How a small binder sits on a dihydroneopterin aldolase, one edit at a time

The target is 7,8-dihydroneopterin aldolase from Persicobacteraceae, an enzyme of folate biosynthesis. The binder is a minibinder of 67 residues. Everything below, structures and outcomes alike, is computed by a prediction model rather than measured, and real binding may differ.

Target sequence: MGKICLEGLEFFAYHGYFEEERKIGNKYGVDIVVDTDFDYGAKHDDLDGTVNYMVLYDIIKEEMSMPSKLLENVGKRIIERVFSRFATAKNVCLSIAKFNPPIGGICSRAKIVIDEERPKPEERTKNDRKPEKAVNEHYGLPDLPEEKDIKVPEEAKSSGYSMLEELCE

Starting binder: GREIYIYIFDLDGDAPTFYNIKRNHFDFVKPEELLSNPDYQIVSLRRFKDEKGRNKALVTIIKDYPQ

In the starting pose, the binder lays strand 4 along the target's loop from N100 to I106. There Q41 meets N100, I42 meets P102, and V43 pairs backbone to backbone with G104. Nearby, L45 rests on E20, E21, I24 and P102, while R47 forms salt bridges with E19 and E20. F9, P31 and L35 surround the target's I24, and L11 lies over E20 and K23. Each variant below is compared with the current lead, which at first is this design.

If S44 on strand 4 becomes alanine (S44A), does the binder become less sticky toward the target? No, about equally sticky by prediction, so the lead stays as it is. The serine only grazes the target's P102 and G104, and the alanine keeps no steady contact. With so little resting on this side chain, losing its hydroxyl probably costs little, though the pose does shift.

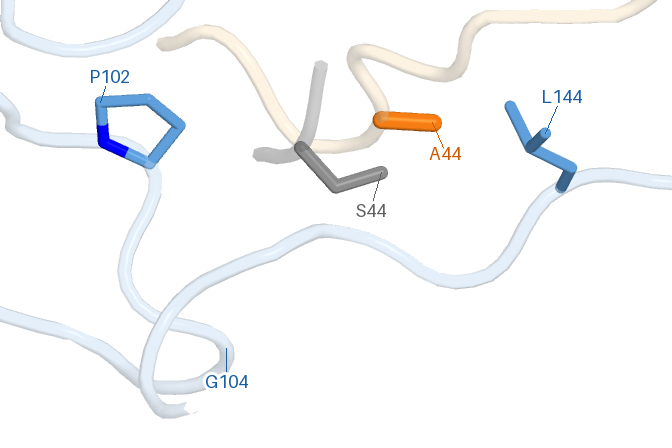
S44A in close-up, with the old side chain in gray, the new one in orange and target residues P102, G104 and L144 in blue. Throughout, dashed lines are the polar contacts of just the one model drawn; the text counts only contacts that most of the models share.

What do L11D, in a binder loop, and D50A, at the far end of strand 4, do to binding together? They are predicted to impair it, and the lead is unchanged. L11 lies against the target's E20 and K23, and its backbone hydrogen-bonds to K23. D50 touches nothing steadily. The variant has no reliable predicted placement. Aspartate gives up leucine's greasy surface and puts a negative charge near E20, a plausible cause, but the edits were not separated.

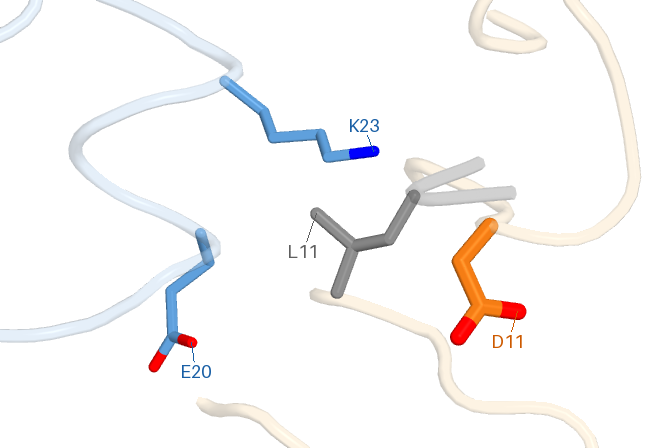
L11D laid onto the earlier design's pose, with target residues E20 and K23.

Can we order E3D, I21A, I42R and E51K together without worrying about losing binding? No, binding likely drops, and none of the four is kept. I42, on strand 4, sits on the target's P102. E3 and E51 make only light contact, with L167 and C168 and with K151 respectively, and I21 has no steady partner. The model finds no dependable pose. Swapping a greasy side chain for a charged one beside P102 may hurt, but the blame can't be assigned.

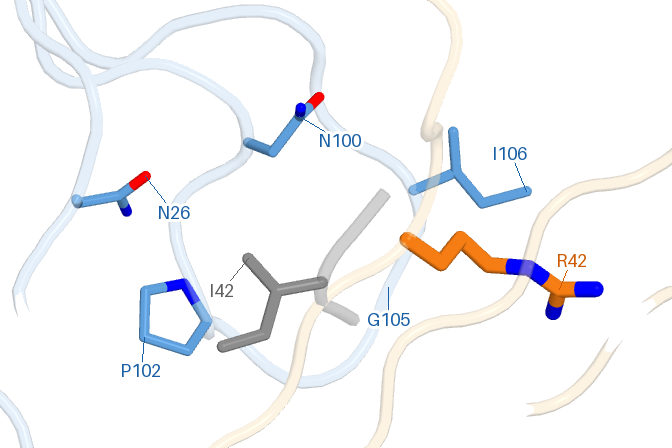
I42R laid onto the earlier design's pose, near target residues N26, N100, P102, G105 and I106.

Is the set Y19D, F28I, Q41E and A57K likely to make the binder stickier? No, likely much less sticky, so the lead stands. Q41 rests on the target's N100, Y19 skims E155 and A156, A57 on strand 5 skims E20, and F28 on strand 3 has no steady contact. The variant's pose can't be trusted. A lysine near E20 sounds favorable on charge alone, so the contacts don't explain the size of the drop.

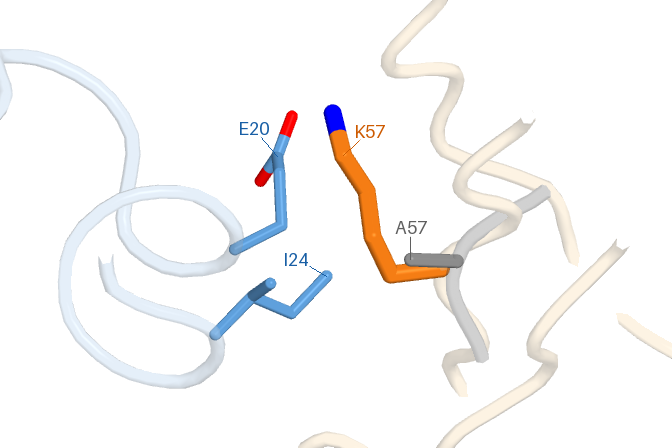
A57K laid onto the earlier design's pose, with target residues E20 and I24.

Do I6L on strand 1, E32P on helix 1, V43I on strand 4 and A57V on strand 5 strengthen, weaken or preserve binding? They strengthen it, by this estimate, and all four carry forward into a new lead. L6 now reaches the target's E155, and V57 rests on E20 where alanine only skimmed it. I43 keeps its backbone pairing with G104, adds I103, and spreads over G104, G105 and I106. P32 still meets F12, as glutamate did. The pose also shifts, with R47 giving up its salt bridge to E19. Larger greasy side chains probably help cover the surface, but the gain belongs to the set.

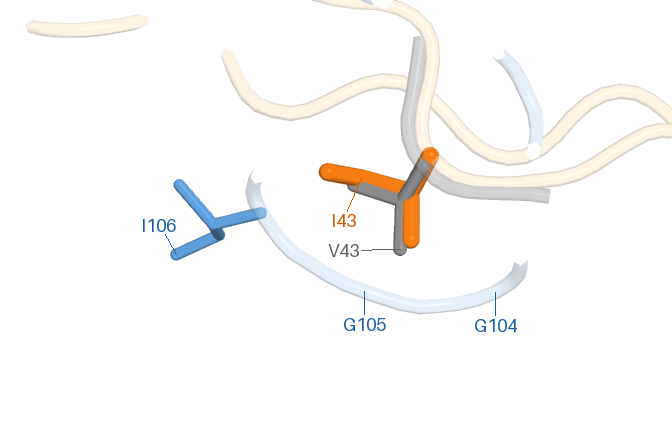
V43I with the old binder laid onto the new pose, beside target residues G104, G105 and I106.

Is the pair K22I, in a loop, and S36E, on helix 1, a gain-of-affinity change? No, it is predicted to reduce affinity sharply, and the lead remains. K22 has no steady target contact, and S36 lies only lightly against F12 and K27. The model loses confidence in the pose. Glutamate might have been expected to suit the target's K27, so these contacts leave the result unexplained.

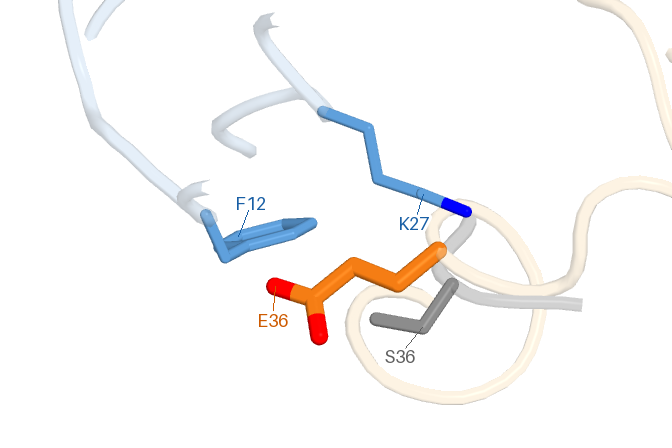
S36E laid onto the earlier design's pose, with target residues F12 and K27.

If I43 goes back to valine (I43V) and E51 becomes lysine (E51K), is the binder less sticky? Yes, far less sticky by prediction, and neither edit is kept. I43 covers the target's G104, G105 and I106, whereas E51 has no steady contact in this lead. The variant has no convincing pose. Valine is smaller and may cover less, but the starting design carried it too, so that alone looks too thin to explain so large a fall.

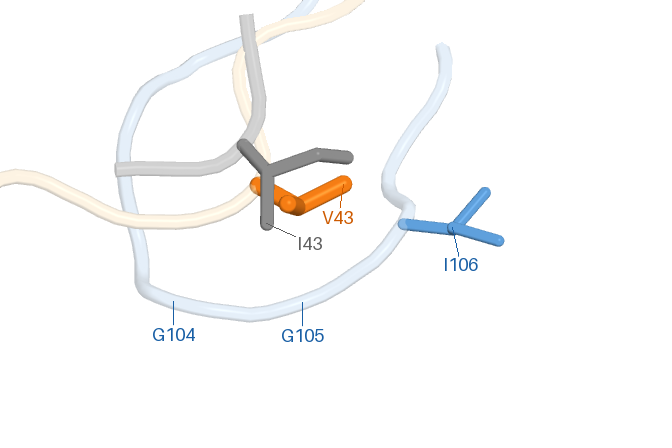
I43V laid onto the earlier design's pose, with target residues G104, G105 and I106.

What does N20S, on strand 2, do to binding? It is predicted to impair it badly, and asparagine stays. N20 has no steady contact with the target, yet the variant no longer has a credible pose. The interface offers no explanation. An effect on the binder's own fold is possible, but nothing here shows it.

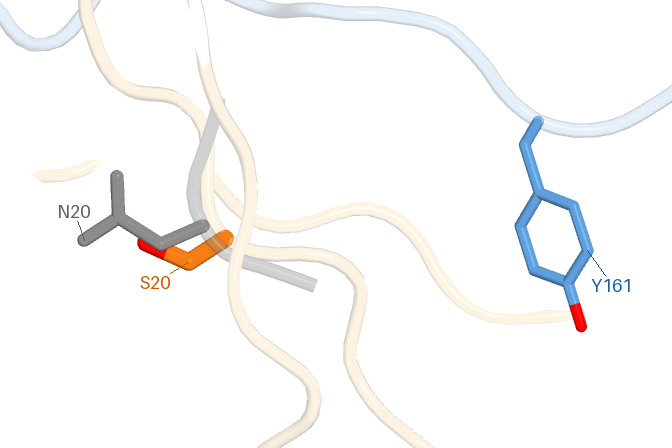
N20S in close-up, with target residue Y161.

Can we order I43E without worrying about losing binding? No, binding likely drops, and isoleucine stays. This edit stands alone. Glutamate keeps the backbone pairing with the target's G104 and still lies on G104 and G105, but it loses the pairing with I103 and the contact with I106, and the pose shifts. A charged side chain is probably a poor substitute for a greasy one beside I106.

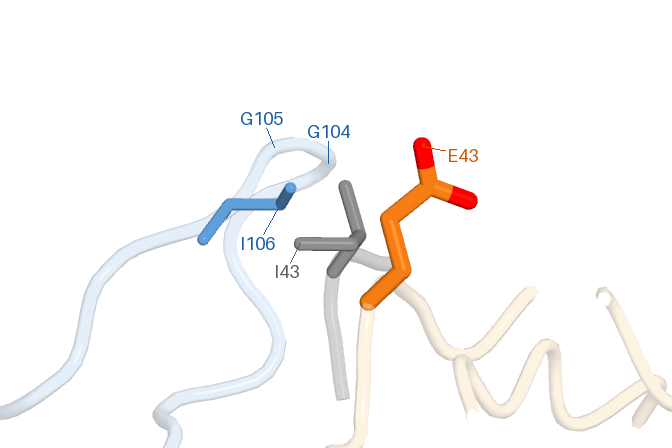
I43E in close-up, with target residues G104, G105 and I106.

Is F9R, on strand 1, likely to make the binder stickier? No, likely far less sticky, and the lead keeps its phenylalanine. F9 sits on the target's E20 and I24. Arginine's charge could suit E20, but the model finds no trustworthy pose. Losing the aromatic ring's greasy contact with I24 is the likelier reason.

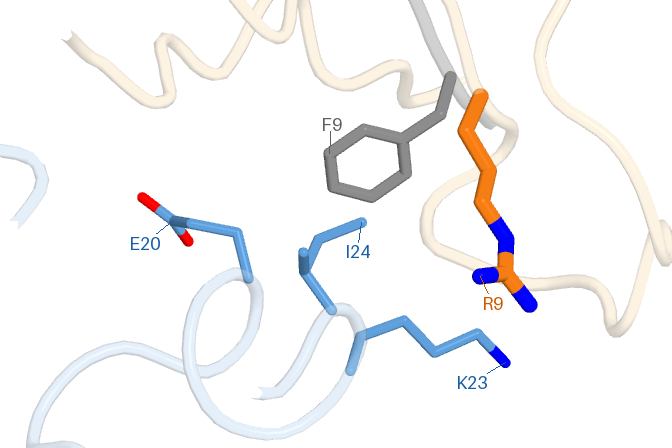
F9R in close-up, with target residues E20, K23 and I24.

Does S36Y, on helix 1, strengthen, weaken or preserve binding? It weakens it considerably, by this estimate, and serine stays. Tyrosine makes firmer contact with the target's F12 than serine did, and F9 gains K23. But the pose shifts, R47 loses E147 and F48 loses V152. The bulkier side chain may push the binder out of its preferred seat, so a local contact is gained at the expense of others.

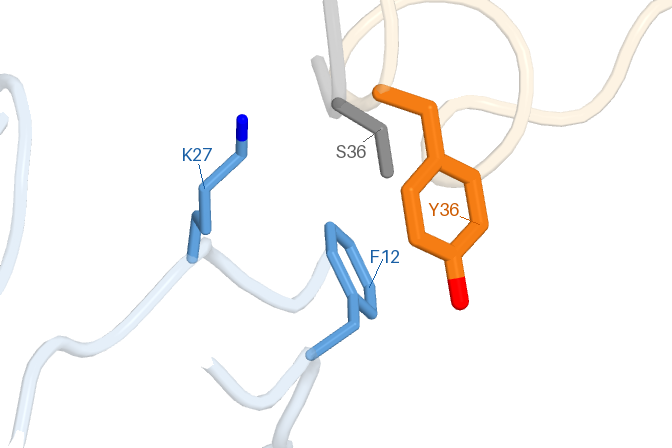
S36Y in close-up, with target residues F12 and K27.

Is the pair G13A, in a loop, and R46K, on strand 4, a gain-of-affinity change? Yes, predicted affinity improves, and both edits join the lead. Residue 13 keeps its backbone hydrogen bond to the target's K23 either way. At 46, arginine had no steady contact, while lysine rests on P153. That new contact may contribute, but the two edits were never tried apart.

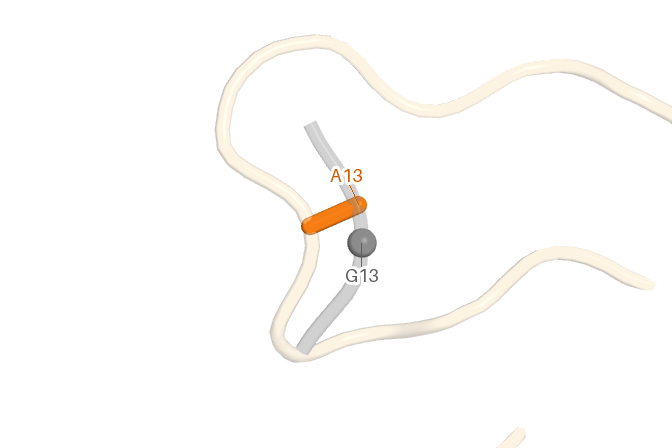
G13A in close-up, where no target residue is close enough to be drawn.

With D12V, in a loop, and L45F, on strand 4, does the binder become less sticky? Yes, far less sticky by prediction, and the lead is unchanged. D12 skims the target's K23, while L45 sits among E20, E21, I24 and P102. The model settles on no reliable pose. Phenylalanine may be too large for leucine's place, and valine gives up a negative charge near K23; either could matter.

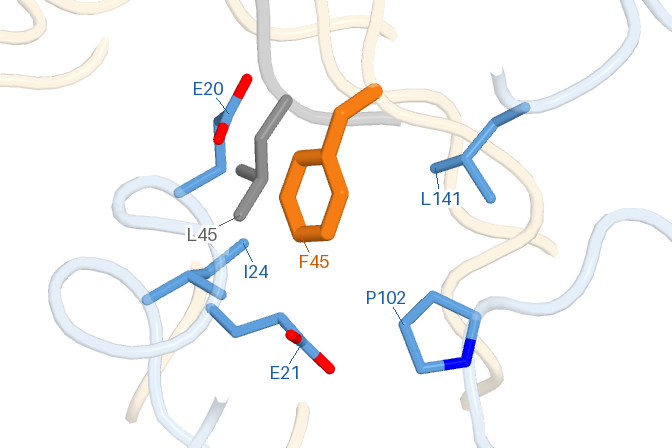
L45F in close-up, with target residues E20, E21, I24, P102 and L141.

What does I42L, on strand 4, do to binding? It is predicted to enhance it, and leucine enters the lead. This edit stands alone. Both side chains rest on the target's P102, and both are greasy and the same size, differing only in shape. The listed contacts are the same before and after, so they don't explain the gain.

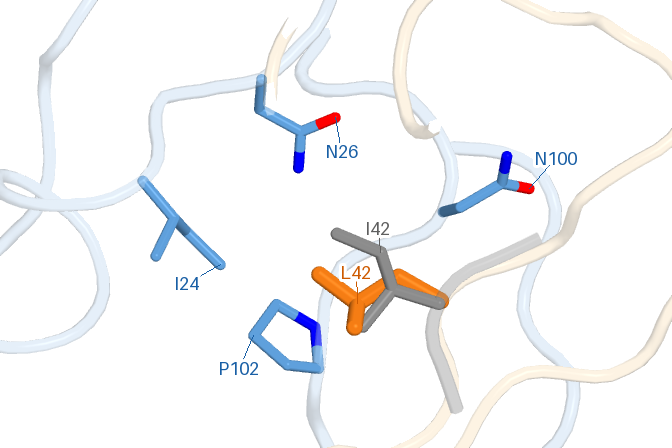
I42L in close-up, with target residues I24, N26, N100 and P102.

Can we order I8F, L35T, S44T and V57T together without worrying about losing binding? No, binding likely drops a long way, and none is kept. L35, on helix 1, lies against the target's F12 and I24, and V57 rests on E20. I8 and S44 make only slight contact, with A156 and with P102 and G104. The pose is no longer dependable. Threonine is smaller and more polar than leucine, which may weaken the contact with F12 and I24, but four edits share this result.

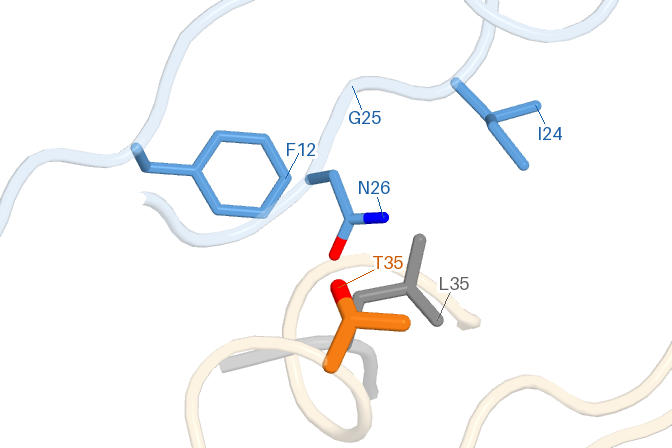
L35T laid onto the earlier design's pose, with target residues F12, I24, G25 and N26.

Is the pair F9P, on strand 1, and R47H, on strand 4, likely to make the binder stickier? No, likely far less sticky, so the lead stands. P9 only grazes the target's I24 and loses E20. H47 loses both the salt bridge with E20 and the contact with I150, and L35 comes away from I24. Both edits remove contact, and histidine is a weaker partner for an acid than arginine, so a shared cause is plausible.

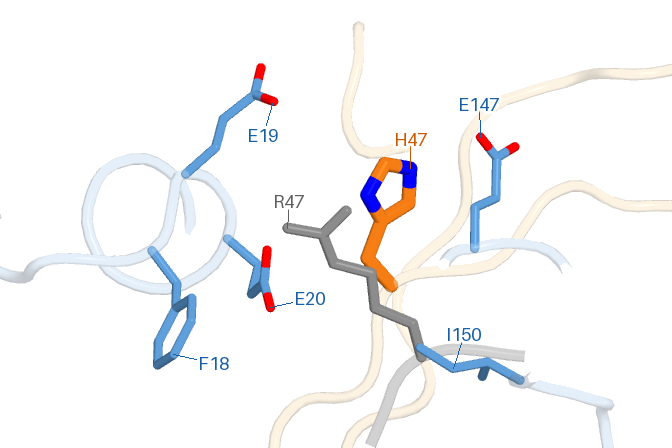
R47H in close-up, with target residues F18, E19, E20, E147 and I150.

The overall best is therefore the lead carrying I6L, G13A, E32P, I42L, V43I, R46K and A57V, predicted to bind far better than the start.

Final binder: GREIYLYIFDLDADAPTFYNIKRNHFDFVKPPELLSNPDYQLISLKRFKDEKGRNKVLVTIIKDYPQ

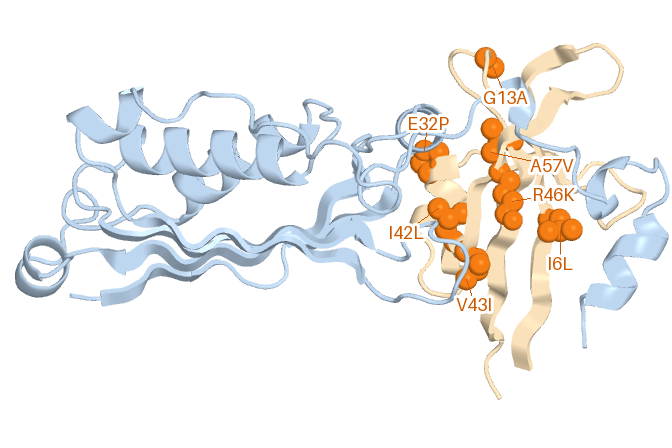
The whole final complex, with the target in pale blue, the binder in pale orange and the changed side chains as orange spheres.

What does this target want from a binder? The predictions favor a greasy strand 4 along the loop from N100 to I106: leucine at 42 on P102, and isoleucine at 43 over G104, G105 and I106. Glutamate at 43 is predicted to hurt on its own. Around the target's I24, they favor keeping phenylalanine at 9, where arginine alone fares far worse, and leucine at 35 and 45, though the edits there came in groups. Leucine at 11 also looks worth keeping, with the same doubt.

The target's acids E20 and E147 give positive side chains a role: in the final pose R47 pairs with E20 and K49 with E147. Charge alone is no guarantee, as F9R shows. Valine at 57 and lysine at 46 belong to improved sets, without proof that either helps alone. Finally, the predictions advise against bulk at 36, where tyrosine alone does badly, and against changing N20 merely because it touches nothing.